The target is a DUF742 domain-containing protein from Nonomuraea, possibly just one domain of it. Its site combines helices and loops, with charged residues beside hydrophobic ones.

Target sequence: MATVRAIGDPPGELGPEQQLILRAAREPISLADLAVELDLPVGVVRVLLGDMRDHGLISVTSPSAGGARSNERILKEVINGLRAL

Starting antibody Fv: VH: DVQLQESGPSLVKPSQTLSLTCSVTGDSVSEGVWSWIRKFPGNRLEYMGYVDYDDRTYYNPSLKSRISITRDTSKNQYYLDLNSVTTEDTATYYCANYLLDYWGQGTLVTVSA VL: DIVLTQSPATLSVTPGNSVSLSCRASQSISIFLHWYQQKSHESPRLLIKYASVLVSGIPSRFRGRGRGTRFRLSINSVETEDFGMYFCQQSLRQPLTFGGGTKLEIK

Binder residues are marked HC (heavy chain) or LC (light chain), numbered sequentially along each chain; unmarked residues belong to the target. All structures and binding effects here are computed, not measured.

## Mutant 1

LC Gln94 rests against Glu13, and their backbones share a hydrogen bond. What does LC Q94Y do?

Prediction: The swap is favored by the calculation and carried forward. LC Tyr94 keeps the backbone bond and lies across Leu14, Gly15 and Pro16. Its broad ring probably covers this stretch better than glutamine can.

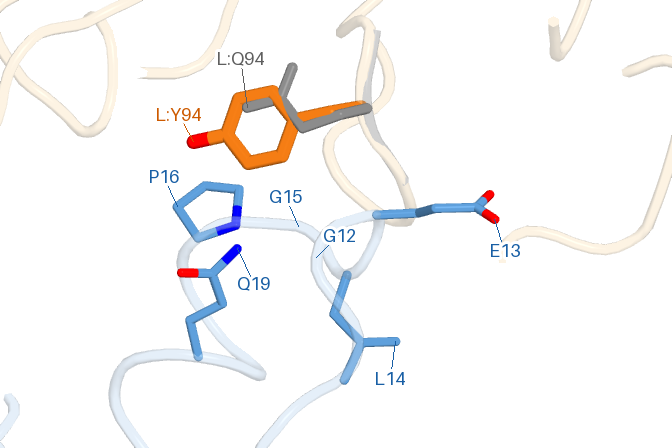
LC Q94Y beside Glu13 through Pro16, with the old side chain gray, the new one orange and target residues blue. In every panel, a dashed line is a polar contact in that particular model; the description keeps to bonds found in a majority of the models.

## Mutant 2

LC Phe32 touches Glu17, Gln18 and Leu48, and LC Val53 meets Pro41. LC Leu92 bonds through its backbone to Gly15 and Gln18, while LC Tyr94 spans Glu13 through Pro16. How does LC F32Y + V53T + L92S + Y94G fare?

Prediction: It is strongly disfavored, and no reliable complex emerges. Losing the LC Tyr94 ring may contribute, but the swaps cannot be separated.

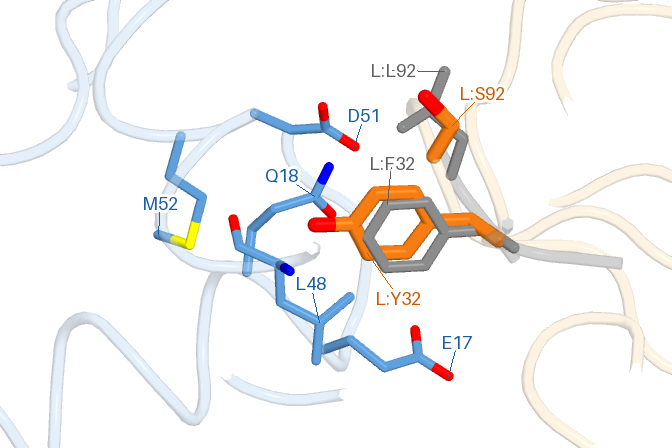
LC F32Y + L92S near Glu17, Gln18 and Leu48.

## Mutant 3

HC Asn97 has no lasting target contact; LC Ser91 touches Pro16 and hydrogen-bonds to Glu17. What follows from HC N97M + LC S91W?

Prediction: The pair is predicted to be severely damaging, leaving the binder's placement uncertain. A rigid indole may not fit where serine sits.

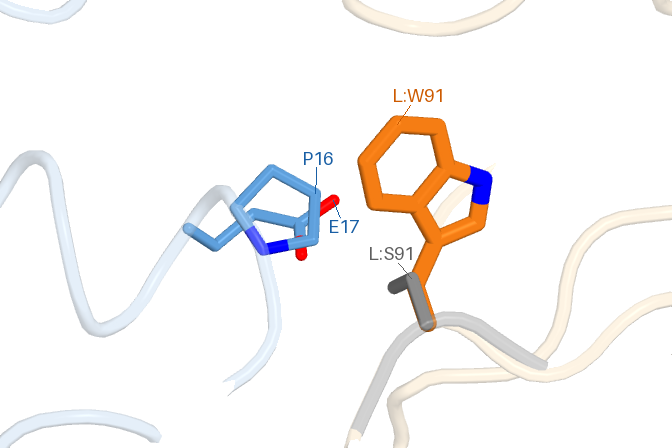
LC S91W overlaid on the earlier complex beside Pro16 and Glu17.

## Mutant 4

LC Val53 leans on Pro41. Does LC V53I matter?

Prediction: It is predicted to be tolerated without benefit, and is not kept. Isoleucine also reaches Val44, apparently too small an addition to count.

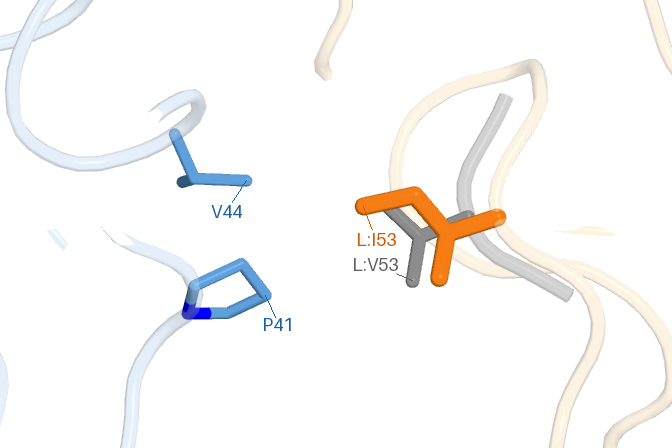
LC V53I with Pro41 and Val44.

## Mutant 5

HC Tyr53 lies against Arg23, and LC Ser91 engages Pro16 and Glu17. What about HC Y53R + LC S91R?

Prediction: The calculation is indifferent, so the best design so far stands. LC Arg91 forms a salt bridge with Glu17, but HC Arg53 has no steady partner and HC Leu99 loses Pro16 and Glu17. Gains and losses may cancel.

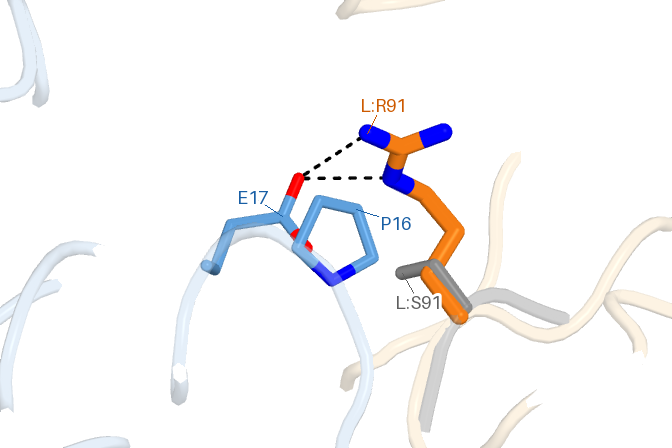
LC S91R next to Pro16 and Glu17.

## Mutant 6

Starting from those same contacts with Arg23, Pro16 and Glu17, how does HC Y53R + LC S91N compare?

Prediction: This pair is predicted to be neutral and is set aside. HC Arg53 again sits free, while LC Asn91 touches Pro16 and Glu17. LC His34 gains a hydrogen bond to Glu17, perhaps replacing the serine's.

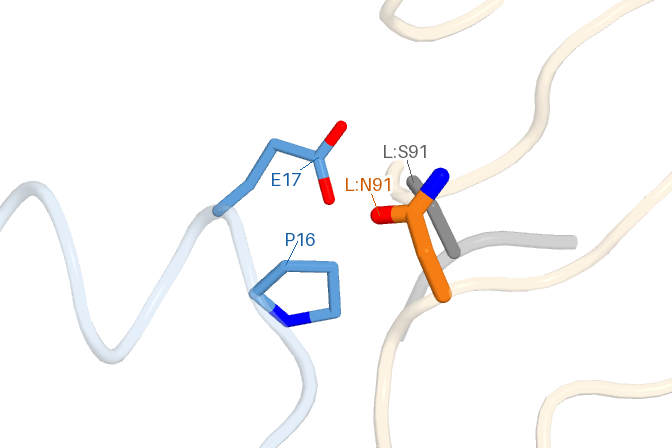
LC S91N next to Pro16 and Glu17.

## Mutant 7

What happens when HC Y53H alone replaces the ring that touches Arg23?

Prediction: Histidine is tolerated, with no advantage, and is not adopted. The Arg23 contact disappears, while LC Arg67 pairs with target Asp51. Together with the arginine mutants, this suggests the lost contact contributes little.

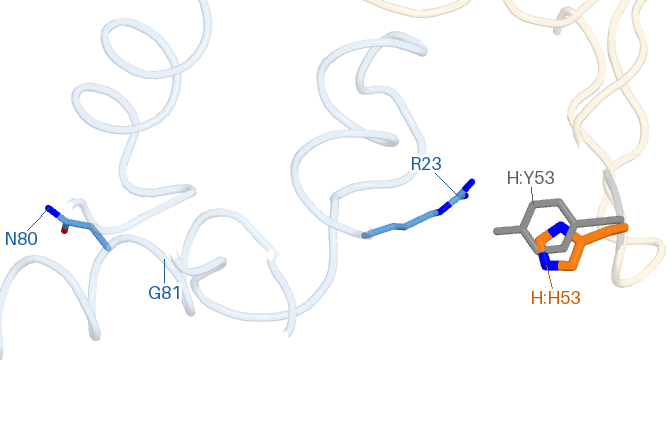
HC Y53H near Arg23, Asn80 and Gly81.

## Mutant 8

HC Asp101 lacks a steady partner. LC Phe32 touches Glu17, Gln18 and Leu48; LC Tyr50 bonds to Glu17 and meets Leu40 and Val44; LC Tyr94 covers Leu14 through Pro16. What comes of HC D101Y + LC F32W + Y50S + Y94N?

Prediction: Overall the set is tolerated, but it does not displace the best design so far. LC Trp32 adds Met52 and a hydrogen bond to target Asp51, and LC Asn94 bonds to the Gly12 and Leu14 backbone. HC Tyr101 and LC Ser50 only graze the target. New hydrogen bonds may offset lost aromatic packing.

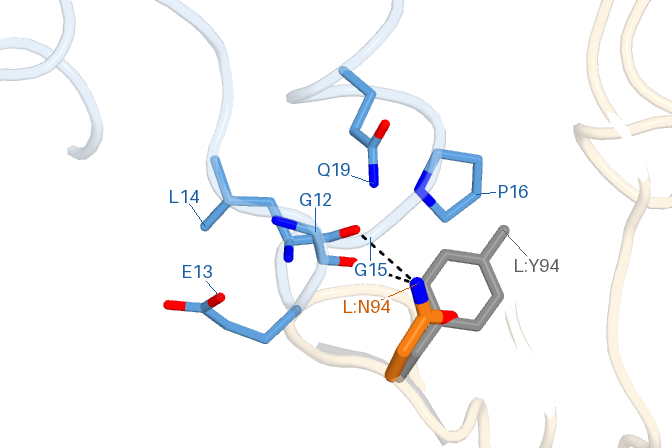
LC Y94N along Gly12 through Pro16.

## Mutant 9

HC Leu99 and LC Ser91 both contact Pro16 and Glu17. How is HC L99F + LC S91Y received?

Prediction: The calculation heavily disfavors it. HC Phe99 touches Glu17 and Leu20, and LC Tyr91 meets Pro16 and Glu17 without the serine's hydrogen bond. Two added rings may crowd the glutamate.

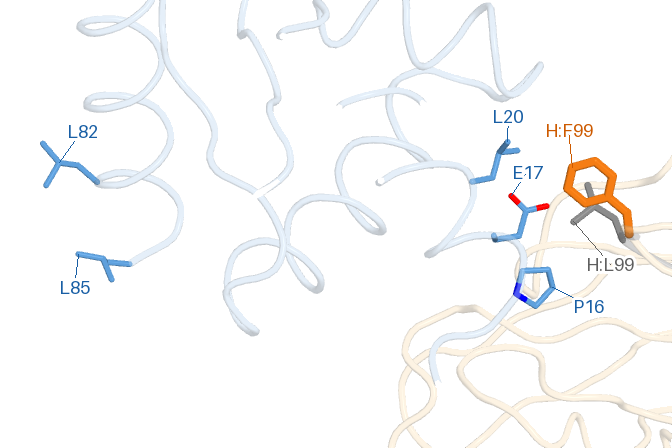
HC L99F among Pro16, Glu17 and Leu20.

## Mutant 10

HC Asp27 has no stable contact, HC Tyr98 touches Pro16 and Leu20, and HC Leu99 touches Pro16 and Glu17. The LC Leu92 backbone bonds to Gly15 and Gln18. What does HC D27Q + Y98H + L99Y + LC L92G do?

Prediction: It is predicted to be highly damaging. LC Gly92 preserves the backbone bonds, but HC His98 retains only Pro16 and HC Tyr99 only Glu17. Poorer packing by this heavy-chain loop is a plausible cause.

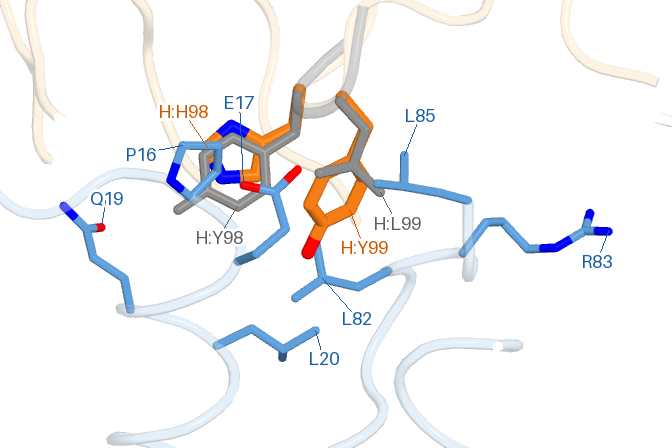
HC Y98H + L99Y around Pro16, Glu17 and Leu20.

## Mutant 11

HC Asp101 makes no persistent target contact. Does removing its charge with HC D101N change anything?

Prediction: The swap is predicted to be neutral and is left out. HC Asn101 also lacks a target partner, which probably explains why.

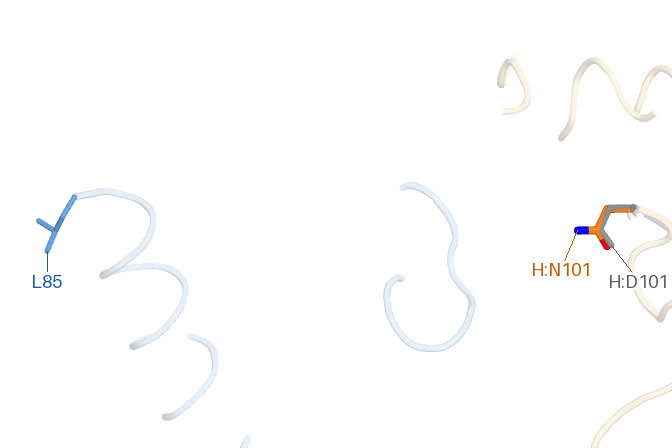
HC D101N with Leu85.

## Mutant 12

LC Phe32 sits against Glu17, Gln18 and Leu48, whereas LC Ala51 has no regular contact. What is the effect of LC F32L + A51D?

Prediction: The pair is predicted to be advantageous and joins the best design so far. LC Leu32 keeps Glu17 and Leu48. LC Asp51 finds no target partner, but LC Arg67 forms a salt bridge with target Asp51, and HC Tyr53 hydrogen-bonds to Arg23. Both contacts also appear in neutral mutants, so they do not fully explain the gain.

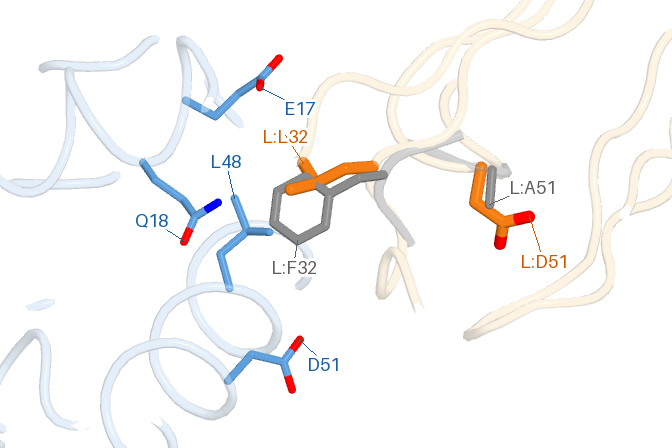
LC F32L + A51D with target Glu17, Gln18, Leu48 and Asp51.

## Mutant 13

LC Leu32 touches Glu17 and Leu48, and LC Tyr94 covers Leu14 through Pro16. What if LC L32F + Y94Q restores the original residues?

Prediction: This is sharply disfavored by the calculation. LC Phe32 keeps the same partners, but LC Gln94 holds only Glu13. Uncovering Leu14 through Pro16 probably contributes, consistent with the first mutant.

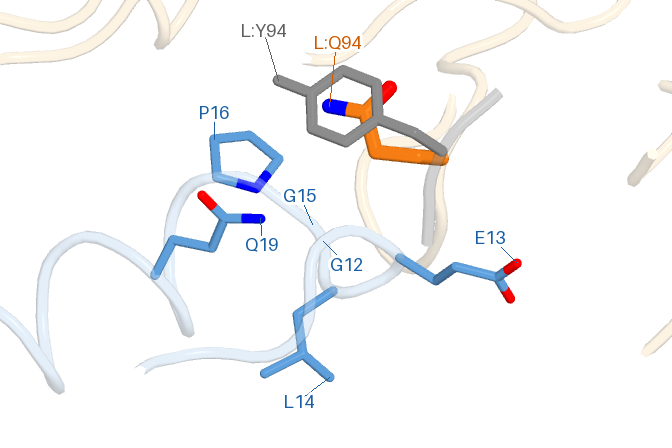
LC Y94Q along Gly12 through Pro16.

## Mutant 14

HC Leu99 meets Pro16 and Glu17; LC Leu32 meets Glu17 and Leu48. How do the charges of HC L99K + LC L32E fare?

Prediction: They are predicted to be damaging. HC Lys99 gains a salt bridge to Glu17, but LC Glu32 keeps only Leu48, and the bonds from LC Ser91 to Glu17 and LC Leu92 to Gln18 vanish. Repulsion between LC Glu32 and Glu17 may be involved.

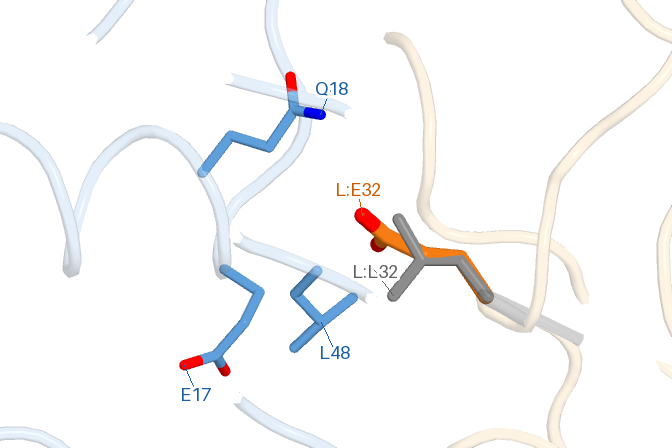
LC L32E near Glu17, Gln18 and Leu48.

## Mutant 15

HC Tyr50 brushes Gln19, and HC Tyr98 touches Pro16 and Leu20. LC Leu32 contacts Glu17 and Leu48, while LC Tyr94 covers Leu14 through Pro16. Where does HC Y50N + Y98E + LC L32K + Y94M lead?

Prediction: The calculation strongly disfavors the combination. Salt bridges link HC Glu98 to Arg23 and LC Lys32 to Glu17, yet LC Met94 keeps only its backbone bond and LC Arg67 loses target Asp51. The new charge pairs seemingly cannot replace the aromatic packing.

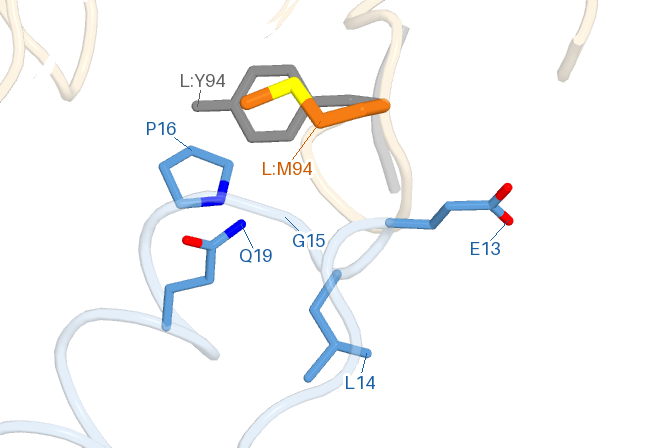
LC Y94M beside Glu13 through Pro16.

## Mutant 16

HC Leu100 and HC Asp101 have no steady target partners. LC Tyr50 bonds to Glu17 and touches Leu40 and Val44; the LC Leu92 backbone bonds to Gly15 and Gln18. What results from HC L100G + D101N + LC Y50L + L92N?

Prediction: The set is favored by the calculation and kept. LC Asn92 retains the backbone bonds and adds a side-chain hydrogen bond to Gln18. LC Leu50 touches only Leu40, but HC Tyr98 now bonds to Glu17. These polar contacts may outweigh the lost packing, though no single swap can be credited.

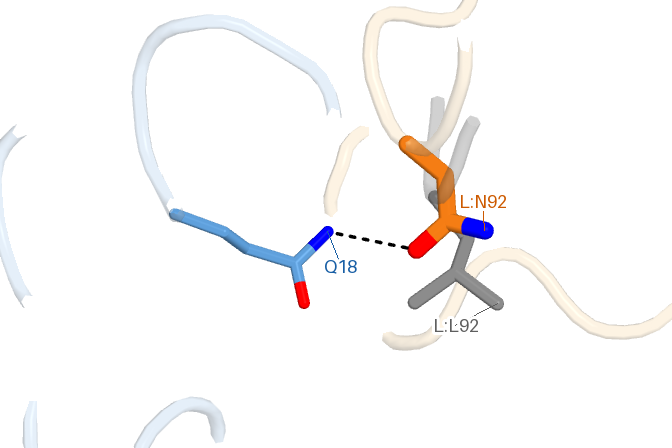
LC L92N beside Gln18.

## The final design

Mutant 16 is the overall best, predicted to be far better than the start. It carries HC L100G + D101N and LC F32L + Y50L + A51D + L92N + Q94Y.

Final sequence: VH: DVQLQESGPSLVKPSQTLSLTCSVTGDSVSEGVWSWIRKFPGNRLEYMGYVDYDDRTYYNPSLKSRISITRDTSKNQYYLDLNSVTTEDTATYYCANYLGNYWGQGTLVTVSA VL: DIVLTQSPATLSVTPGNSVSLSCRASQSISILLHWYQQKSHESPRLLIKLDSVLVSGIPSRFRGRGRGTRFRLSINSVETEDFGMYFCQQSNRYPLTFGGGTKLEIK

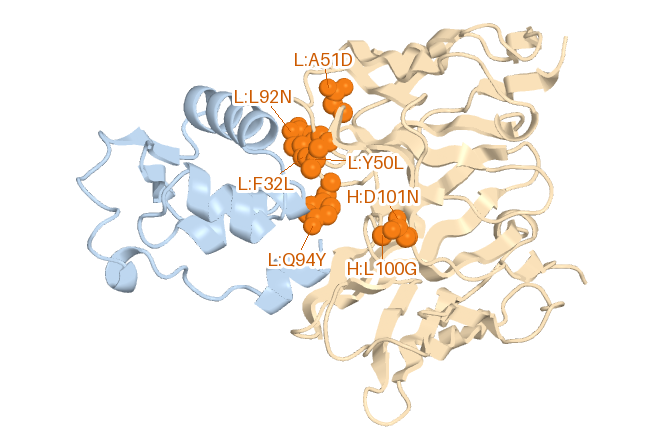
The final complex, with the target pale blue, the binder pale orange and changed side chains as orange spheres.

## What this target wants

The predictions favor a binder centered on Glu13 through Gln18. The clearest preference is tyrosine at LC 94, covering Leu14 through Pro16. Backbone hydrogen bonds from LC 92 and LC 94 anchor this stretch, while LC Asn92 bonds to Gln18 and the hydroxyls of LC Ser91 and HC Tyr98 can satisfy Glu17.

Aliphatic side chains at LC 31, 32, 50 and 53 suit the hydrophobic patch from Leu40 to Leu48. The final model adds salt bridges from LC Arg67 to target Asp51, LC Arg93 to Glu13 and HC Asp27 to Arg83, none tested alone.

The calculation disfavors mutants with aromatic rings at LC 91 or HC 99, an acid at LC 32, or salt bridges gained at the cost of packing on Pro16. These warnings all come from combined swaps, so blame for any one remains uncertain.